Antibody Fv variants against dynein light chain Tctex-type 1

The target is dynein light chain Tctex-type 1, a small eukaryotic protein that serves as a light chain of the dynein motor; the sequence here may be one domain of it. The binder is an antibody Fv, a heavy-chain and a light-chain variable domain. All structures and outcomes below are computed by a structure prediction model, and none has been tested by experiment. Residue numbers run sequentially along each chain.

Target sequence: MDENLNSIVSEETTFPVDDVSKIIKSAVEEVIERNTYQHSKVKQWSDKIVEQVLNHLKDLNKSFKYITTCVIMQKNGAGFHTASSCFWDPATDGSCTVRWENKSMYCIISVFGLAI

Starting Fv: VH: DVQLQESGPSLVKPSQTLSLTCSVTGDSITYKYWSWIRKFPGNRLEYMGYVIYGNITSYNPSLKSRISITRDTSKNQYYLDLNSVTTEDTATYYCANLGRGYWGQGTLVTVSA VL: DIVLTQSPATLSVTPGNSVSLSCRASQSVGGFLHWYQQKSHESPRLLIKAADTLESGIPSRFSGSGSGTDFTLSINSVETEDFGMYFCQQSEKTNKTFGGGTKLEIK

In silico complex, binder last:
């Protein structure tokens, strides 16, 4: 009984971590691959990445609310660490973080999905 | 080095479906944006649409009722289907990844009775 | 749709002189405006990405400027290999659009 209920729930309300990861990677590469860090442009880049990720998440046609964050950081030898924690429904809700980099910068994108 | 190559018929009759293949070598198509662009006589370029992972597409609204862009990652290919063509669809068709600046060599497709 | 209007439609220039090509957008595209060159019987070639970033392998005589709605491609000291069509293209919207092009020809 419980496994059949979990199967039904997982069809539409399970956070699609693999699809989300690939959507994030595609958006980052489309917007900033082959770019060198430029302080005057990182706002535009981060805003565009978040916009593209959210647009494509909508096209997955899943019953989720999404939160997307994007951090672009110049490679300059400084240490960096982030953490997050969520009070949510672990059976349906989830998150995905992609750490991307090129020669001059890091880009760290997180998507949090809350089932509706 | 990445190469894109279009293939398909050079002549299509009106009302038929134009079907083209783009073969990609030197990179995987899995994570990138893959587009079709066409150039009309008179040097006007028209963006047709793209496909990405998960078969998510975005199409030019003027073509949305007639266009389908699909992909096959096992063959590293993606495809254009344009339904119900007319002579106004005569153009050179390019496959491309616009963000990376990769373009195929283009293929001329003539729509003629 | 965002309409990109390029001017002039044709620009005649003697090699060695400098030129500027204009692209004007019907609404803001921010910095998401790109420049392509297309010579006869060739595929388009990306010259300038994101308004002002020179693509690798493109000669430094090419430069781009502008943001929002008004953009310029500049060619300092035009060479004979530079003749051909030049297109702007926006990526602010998912329905990307191209300008009508400027033909650069020998005077």
């Amino acid at each position: 009984m419980d496994e059949n209920l979990n199967s039904i729930v997982s069809e539409e309300t399970t956070f699609p971590v693999d699809d989300v990861s690939k959507i994030i990677k595609s958006a980052v590469e489309e917007v900033i691959e082959r770019n060198t860090y430029q302080h005057s442009k990182v706002k535009q880049w981060s805003d565009k990445i978040v916009e593209q990720v959210l647009n494509h998440l909508k096209d997955l046609n899943k019953s989720f609310k999404y939160i997307t964050t994007c951090v672009i950081m110049q490679k300059n030898g400084a240490g960096f660490h982030t953490a997050s924690s969520c009070f949510w429904d672990p059976a349906t809700d989830g998150s995905c973080t992609v750490r991307w980099e090129n020669k001059s910068m890091y880009c760290i994108i997180s998507v949090f999905g809350l089932a509706i | 080095d990445v190469q894109l190559q279009e293939s398909g018929p050079s002549l299509v009759k009106p009302s038929q479906t134009l079907s083209l293949t783009c073969s990609v070598t030197g990179d995987s198509i899995t994570y990138k944006y893959w587009s079709w662009i066409r150039k009309f006589p008179g040097n006007r370029l028209e963006y047709m649409g793209y496909v990405i992972y998960g078969n998510i597409t975005s199409y030019n609204p003027s073509l949305k009722s007639r266009i389908s862009i699909t992909r096959d990652t096992s063959k590293n290919q993606y495809y254009l289907d344009l339904n119900s063509v007319t002579t106004e669809d005569t153009a050179t068709y390019y496959c491309a990844n616009l963000g990376r600046g990769y373009w195929g060599q283009g293929t001329l497709v003539t729509v003629s009775a | 749709d965002i309409v990109l209007t390029q001017s002039p439609a044709t620009l005649s220039v003697t090699p060695g002189n400098s030129v500027s090509l204009s692209c004007r957008a019907s609404q803001s595209v921010g910095g998401f405006l790109h420049w392509y060159q297309q010579k006869s019987h060739e595929s388009p070639r990306l010259l300038i990405k994101a308004a002002d970033t020179l693509e690798s392998g493109i000669p430094s005589r090419f430069s781009g400027s502008g943001s929002g709605t008004d953009f310029t491609l500049s060619i300092n000291s035009v060479e004979t290999e530079d003749f051909g069509m030049y297109f702007c293209q926006q990526s602010e919207k998912t329905n990307k659009t191209f300008g009508g092009g400027t033909k650069l020809e020998i005077k």

The site lies mainly on helices, from Asp19 to Ile32 and from Lys41 to Leu60, with the loop from Glu33 to Gln38 between them. It is strongly charged: Lys22, Lys25, Lys41, Lys48 and Arg34 are basic, while Glu29, Glu30 and Glu33 are acidic. Trp45 and His56 add aromatic surface. The model cannot place the starting Fv on the target with confidence. Each variant below is built on the running best, which at first is this starting Fv.

1. The first substitution is heavy-chain T30D, in CDR-H1. With no reliable starting placement, the contacts of the old Thr30 are unknown. The T30D variant is predicted to be a stronger binder than the running best, and it becomes the new one. Asp30 now packs against target Lys22 and forms a salt bridge with it. Opposite charges probably help here.

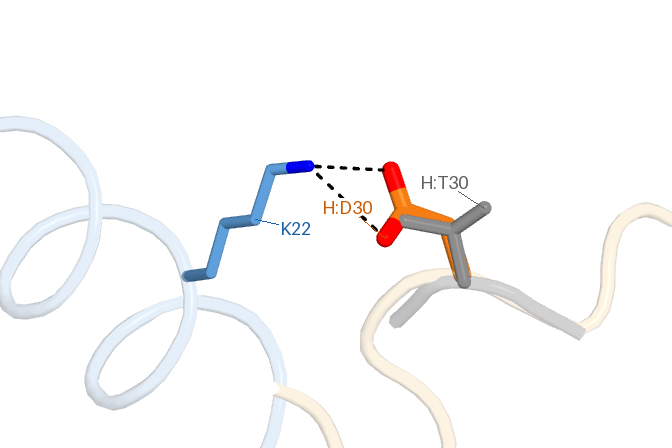
Heavy-chain T30D beside target Lys22, with the old side chain in gray, the new one in orange and the target in blue. The close-ups each come from a single predicted structure, whose polar contacts are dashed; the discussion ignores those that don't recur across predictions.

2. This variant joins heavy-chain G99A, in CDR-H3, with light-chain E55L, in CDR-L2. Gly99 only grazes target Glu30, while Glu55 makes a salt bridge with target Arg34. G99A + E55L makes predicted binding much stronger, and both substitutions are kept. Ala99 packs on Glu30, and Leu55 packs on Arg34 in place of the salt bridge. Elsewhere, heavy-chain Lys32 gains packing on target Glu29 and light-chain Asp52 a hydrogen bond to Gln38, while heavy-chain Tyr33 loses its hydrogen bond to Gln52, and Tyr50 and Ile52 lose their packing on His56. The contacts do not show which substitution matters more.

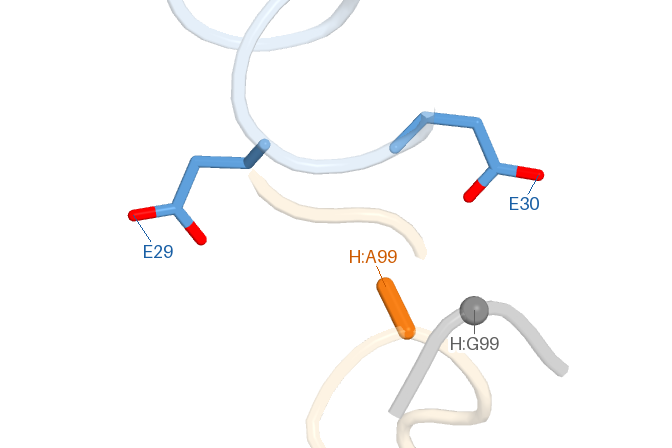
Heavy-chain G99A near target Glu29 and Glu30.

3. Two heavy-chain tyrosines change: Y33M in CDR-H1 and Y102L in CDR-H3. Tyr33 packs on target Ser26 and Glu30 and hydrogen-bonds to His56; Tyr102 has no steady contact with the target. Introducing Y33M + Y102L is expected to raise binding to the target, and both are carried forward. Met33 keeps only the packing on Glu30, and Leu102 still has no steady contact. Heavy-chain Tyr50 now packs on and hydrogen-bonds to His56, and Ile52 packs there too, though Tyr53 loses its packing on Ile23. The new contacts at His56 may repay what Tyr33 gives up.

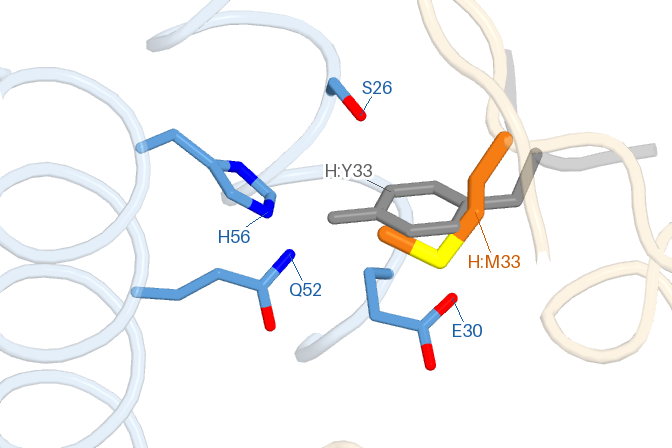
Heavy-chain Y33M near target Ser26, Glu30, Gln52 and His56.

4. Light-chain T53V, in CDR-L2, stands alone. Thr53 hydrogen-bonds to target Gln38. The T53V variant is predicted to be no different from the running best in binding, so Thr53 stays. Val53 packs on Asn35 instead, a nonpolar contact that may offset the lost hydrogen bond.

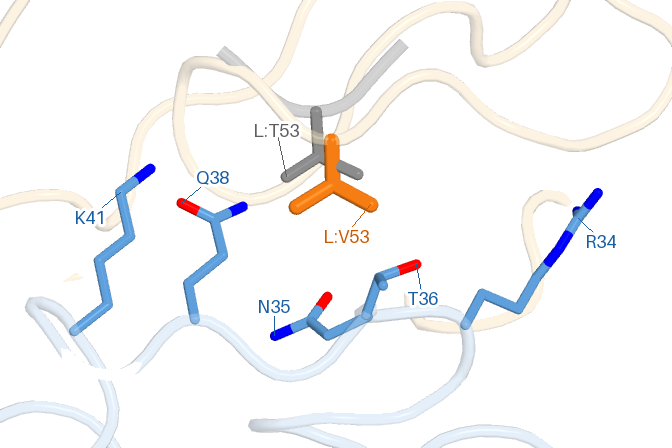
Light-chain T53V near target Arg34, Asn35, Thr36, Gln38 and Lys41.

5. Three substitutions come together: heavy-chain K32R in CDR-H1, heavy-chain Y53V in CDR-H2 and light-chain G30L in CDR-L1. Lys32 lightly touches target Ser26 and Glu29, Tyr53 packs on Lys22, and Gly30 just reaches Gln44. K32R + Y53V + G30L makes modelled binding stronger, and all three are kept. Arg32 packs on Glu29 and forms a salt bridge with it, Val53 still packs on Lys22, and Leu30 packs on Gln44. The firmer charge pairing at Glu29 is a plausible contributor, but the three effects are not separated.

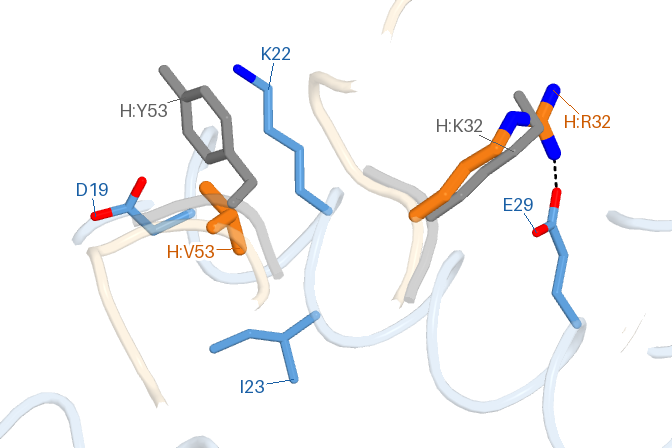
Heavy-chain K32R and Y53V near target Asp19, Lys22, Ile23 and Glu29.

6. Heavy-chain Y31M + R32E alters two neighbors in CDR-H1. Tyr31 packs on target Lys22 and Lys25; Arg32 packs on Glu29 and forms a salt bridge with it. Introducing the pair is predicted to lower binding to the target by a large margin, so neither is kept. Met31 holds Lys22 but loses Lys25. Glu32 still packs on Glu29, now with like charges close together, and its backbone hydrogen-bonds to Ser26; heavy-chain Val53 also gains packing on Asp19. Repulsion at Glu29 is a likely cause, though Y31M may share in it.

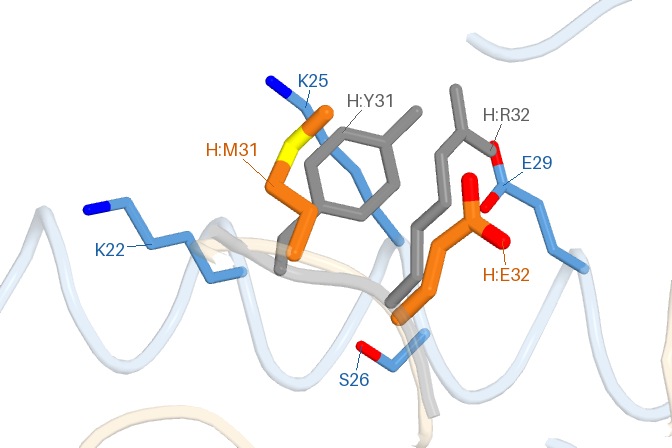
Heavy-chain Y31M and R32E near target Lys22, Lys25, Ser26 and Glu29.

7. Here heavy-chain R100Q, in CDR-H3, joins light-chain A51D, in CDR-L2, and K96Y, in CDR-L3. Arg100 packs on target Glu33 and its backbone hydrogen-bonds to Arg34; Ala51 brushes Lys41; Lys96 forms a salt bridge with Glu30. The R100Q + A51D + K96Y variant is predicted to bind no differently from the running best, and none is adopted. Gln100 keeps both contacts and adds a hydrogen bond to Glu33, Asp51 gains packing and a salt bridge with Lys41, and Tyr96 packs on and hydrogen-bonds to Glu30. Nearby light-chain contacts shift as well, including loss of Leu30 packing on Gln44. Gains and losses may simply cancel.

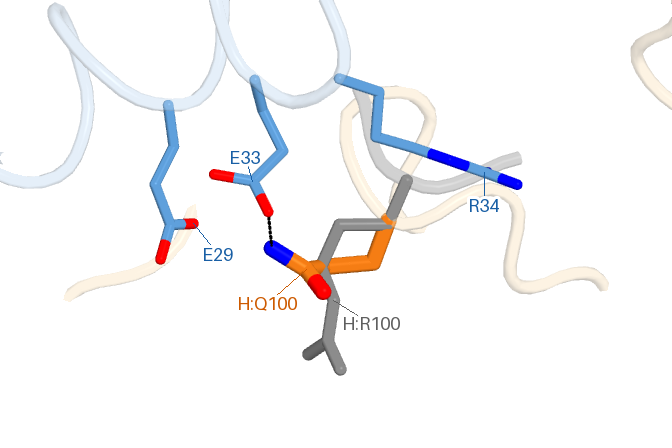
Heavy-chain R100Q near target Glu29, Glu33 and Arg34.

8. Light-chain F32L, in CDR-L1, is tried by itself. Phe32 packs on target Gln44, Trp45 and Lys48. F32L makes predicted binding weaker, and Phe32 stays. Leu32 packs only on Lys48, although heavy-chain Val53 gains packing on Asp19. The smaller, nonaromatic side chain probably covers too little of this patch.

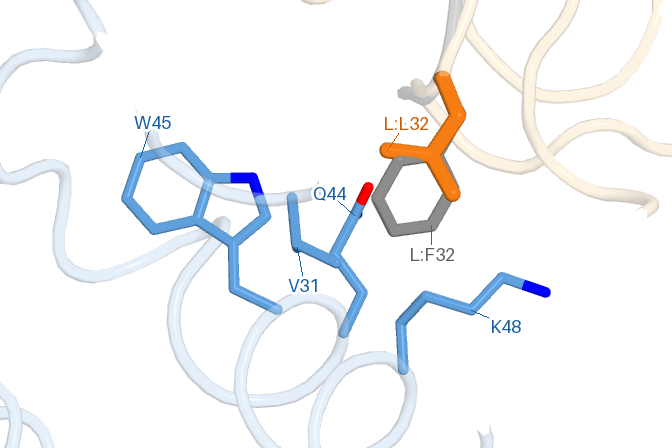
Light-chain F32L near target Val31, Gln44, Trp45 and Lys48.

9. This variant combines heavy-chain I52S and V53H, both in CDR-H2, with light-chain F32I. Ile52 packs on target His56, Val53 on Lys22, and Phe32 on Gln44, Trp45 and Lys48. Introducing I52S + V53H + F32I is expected to lower binding to the target severely, and all three are dropped. The model no longer settles on a trustworthy placement, so there are no new contacts to read. Loss of nonpolar surface at heavy-chain position 52 and of the aromatic ring at light-chain position 32 may both contribute.

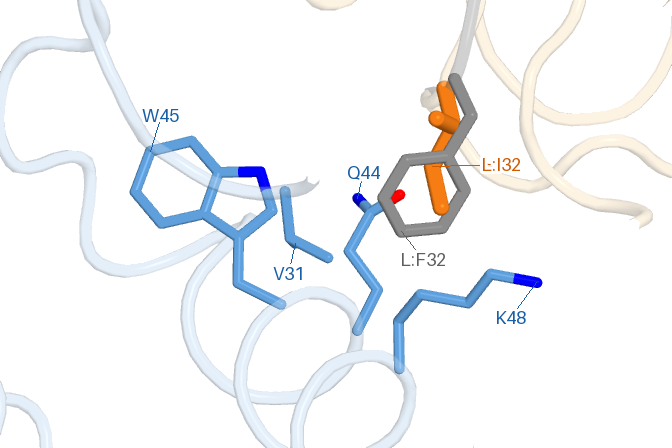
Light-chain F32I near target Val31, Gln44, Trp45 and Lys48.

10. Light-chain K49R falls in the framework. The side chain of Lys49 hydrogen-bonds to the backbone of target Glu33. The K49R variant is, by prediction, no different from the running best in binding, and Lys49 remains. Arg49 hydrogen-bonds to the backbone of Glu30 instead and packs on Arg34, while heavy-chain Arg100 loses its packing on Glu33. Both side chains are long and positively charged, which may be why the swap is neutral.

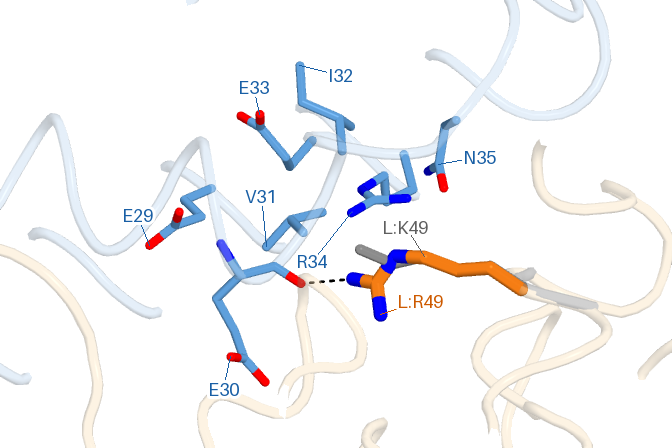
Light-chain K49R near target Glu29, Glu30, Val31, Ile32, Glu33, Arg34 and Asn35.

11. Heavy-chain M33Q + V53L pairs CDR-H1 with CDR-H2. Met33 packs on target Glu30, and Val53 on Lys22. M33Q + V53L makes computed binding no different, so neither replaces the current residue. Gln33 keeps Glu30 and adds hydrogen bonds to Ser26 and Gln52; Leu53 packs on Asp19, Lys22 and Ile23; the backbone of heavy-chain Tyr31 hydrogen-bonds to Ser26. The contacts do not explain why these additions bring no gain.

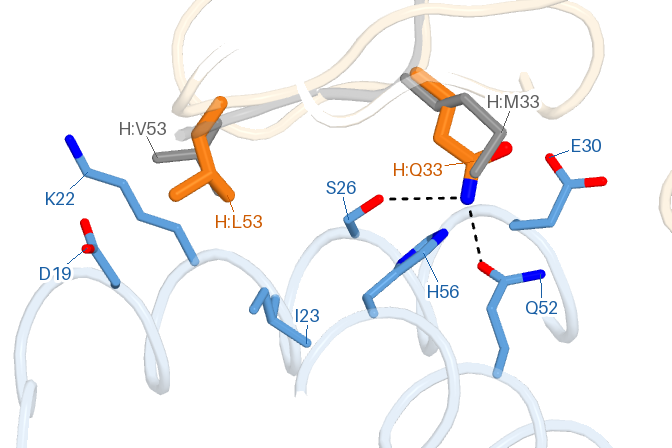
Heavy-chain M33Q and V53L near target Asp19, Lys22, Ile23, Ser26, Glu30, Gln52 and His56.

12. Heavy-chain Y31D and Y50W join light-chain F32L. Tyr31 packs on target Lys22 and Lys25, Tyr50 packs on and hydrogen-bonds to His56, and Phe32 packs on Gln44, Trp45 and Lys48. Introducing Y31D + Y50W + F32L is predicted to lower binding to the target sharply, and none is kept. Asp31 retains its packing and gains a salt bridge with Lys25 and a backbone hydrogen bond to Ser26. Trp50 loses the hydrogen bond to His56, Leu32 keeps only Lys48, and light-chain Leu30 loses Gln44. F32L alone already weakens predicted binding, so it probably accounts for part of the drop; the rest cannot be divided.

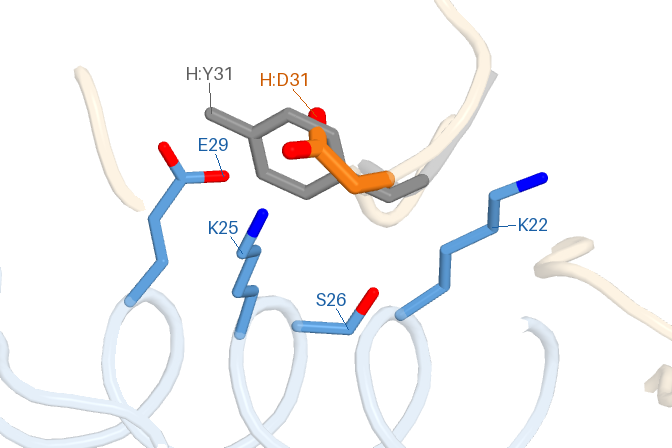
Heavy-chain Y31D near target Lys22, Lys25, Ser26 and Glu29.

13. Heavy-chain I56T and R100D are combined with light-chain L55D. Ile56 packs on target Ile23, His56, Asp59 and Leu60; Arg100 packs on Glu33, with a backbone hydrogen bond to Arg34; Leu55 packs on Arg34. The I56T + R100D + L55D variant is predicted to be a far weaker binder than the running best, which stands unchanged. Thr56 packs only on Asp59. Asp100 keeps the backbone bond but sits near Glu29 and Glu33 with like charge, Asp55 forms a salt bridge with Arg34, and heavy-chain Arg32 loses its packing on Glu29. Lost nonpolar packing and charge repulsion are both plausible causes.

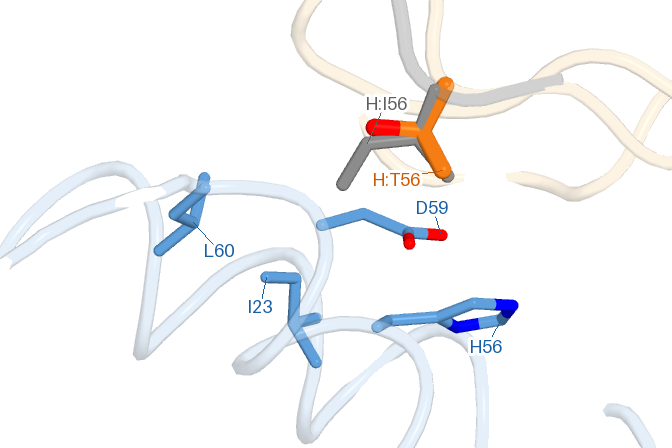
Heavy-chain I56T near target Ile23, His56, Asp59 and Leu60.

14. Light-chain G31L is a single substitution in CDR-L1. The backbone of Gly31 hydrogen-bonds to target Gln44. G31L makes predicted binding no different, and Gly31 stays. Leu31 keeps that bond and packs on Lys41 and Gln44. Heavy-chain Tyr31 gains a backbone hydrogen bond to Ser26 and light-chain Thr53 one to Lys41, but light-chain Leu30 loses its packing on Gln44 and Asp52 its hydrogen bond to Gln38. These exchanges may balance out.

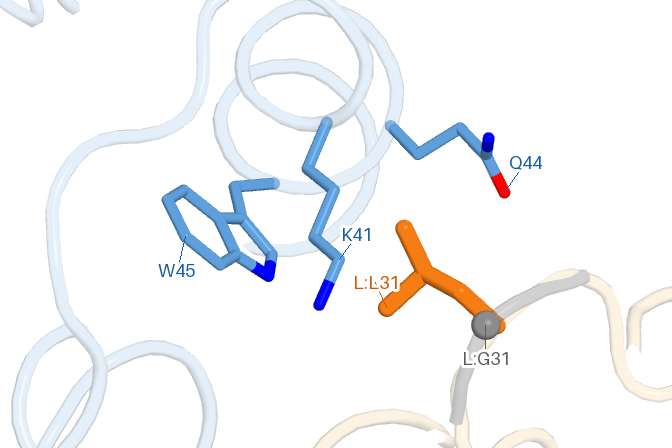
Light-chain G31L near target Lys41, Gln44 and Trp45.

15. Heavy-chain M33Q + V53L returns, now with light-chain G31D. Met33 packs on target Glu30, Val53 on Lys22, and the Gly31 backbone hydrogen-bonds to Gln44. Introducing M33Q + V53L + G31D is expected to leave binding to the target intact, and the running best is retained. Gln33 and Leu53 make the same contacts as in variant 11. Asp31 gives up the bond to Gln44 but packs on Lys41, forms a salt bridge with it and hydrogen-bonds to Trp45. The new charge pair may only make up for the lost bond.

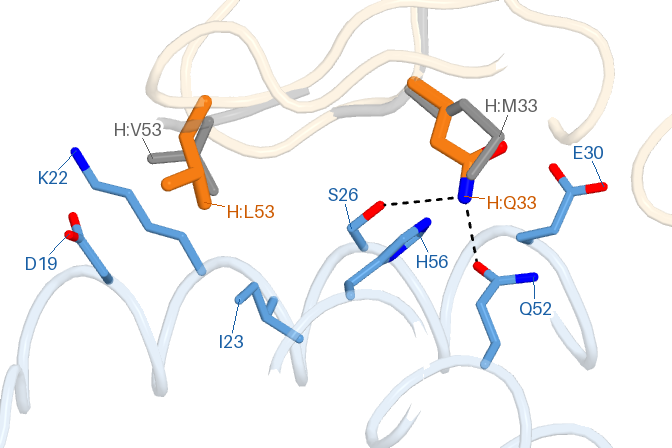
Heavy-chain M33Q and V53L, in the variant with light-chain G31D, near target Asp19, Lys22, Ile23, Ser26, Glu30, Gln52 and His56.

16. Heavy-chain M33W revisits CDR-H1 alone. Met33 packs on target Glu30. The M33W variant is predicted to be no different from the running best in binding, and Met33 stays. Trp33 packs on Glu30, Gln52 and His56, and heavy-chain Ile52 gains packing on Ser26. Why the larger contact area brings no benefit is not clear from the contacts.

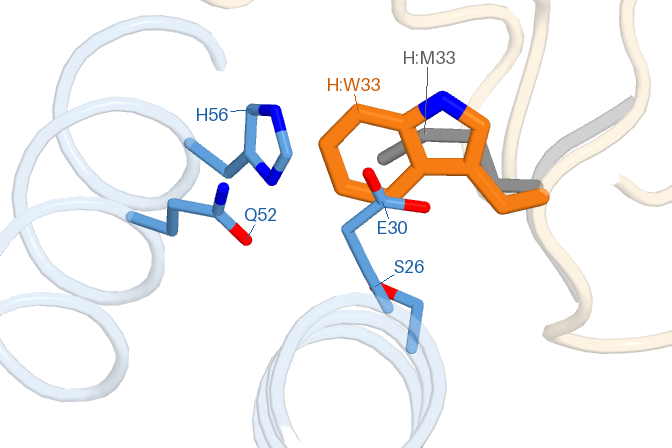
Heavy-chain M33W near target Ser26, Glu30, Gln52 and His56.

The overall best is the design from variant 5. It carries heavy-chain T30D, K32R, Y33M, Y53V, G99A and Y102L, with light-chain G30L and E55L. It is predicted to bind far more strongly than the starting Fv, and the model now places it with confidence.

Final Fv: VH: DVQLQESGPSLVKPSQTLSLTCSVTGDSIDYRMWSWIRKFPGNRLEYMGYVIVGNITSYNPSLKSRISITRDTSKNQYYLDLNSVTTEDTATYYCANLARGLWGQGTLVTVSA VL: DIVLTQSPATLSVTPGNSVSLSCRASQSVLGFLHWYQQKSHESPRLLIKAADTLLSGIPSRFSGSGSGTDFTLSINSVETEDFGMYFCQQSEKTNKTFGGGTKLEIK

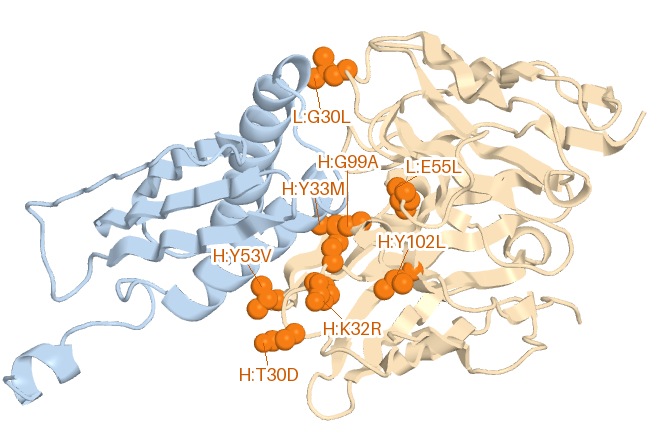
The whole final complex, with the target in pale blue, the binder in pale orange and the side chains that differ from the start as orange spheres.

What this target wants from a binder

The predictions favor matching charge to each part of the site. An acid at heavy-chain position 30 suits target Lys22, the clearest single gain. A base at heavy-chain position 32 suits Glu29, and acids at positions 32 and 100, close to the target's glutamates, appear only in variants that fall far behind, though always with other substitutions.

Light-chain position 32 favors a large aromatic side chain against Gln44, Trp45 and Lys48; leucine is weaker even alone. Around His56, the predictions favor keeping heavy-chain Tyr50 and nonpolar Ile52 and Ile56, but their replacements were tested only in combinations. Leucine at light-chain position 55 is also favored, with the same caution.

Other positions look tolerant. Heavy-chain position 33 accepts methionine, glutamine or tryptophan, and light-chain positions 31, 49 and 53 accept the changes tried. An extra contact, or even an extra salt bridge, is therefore not enough by itself: the predictions favor protecting the aromatic and nonpolar packing first, then adding charges that oppose their neighbors.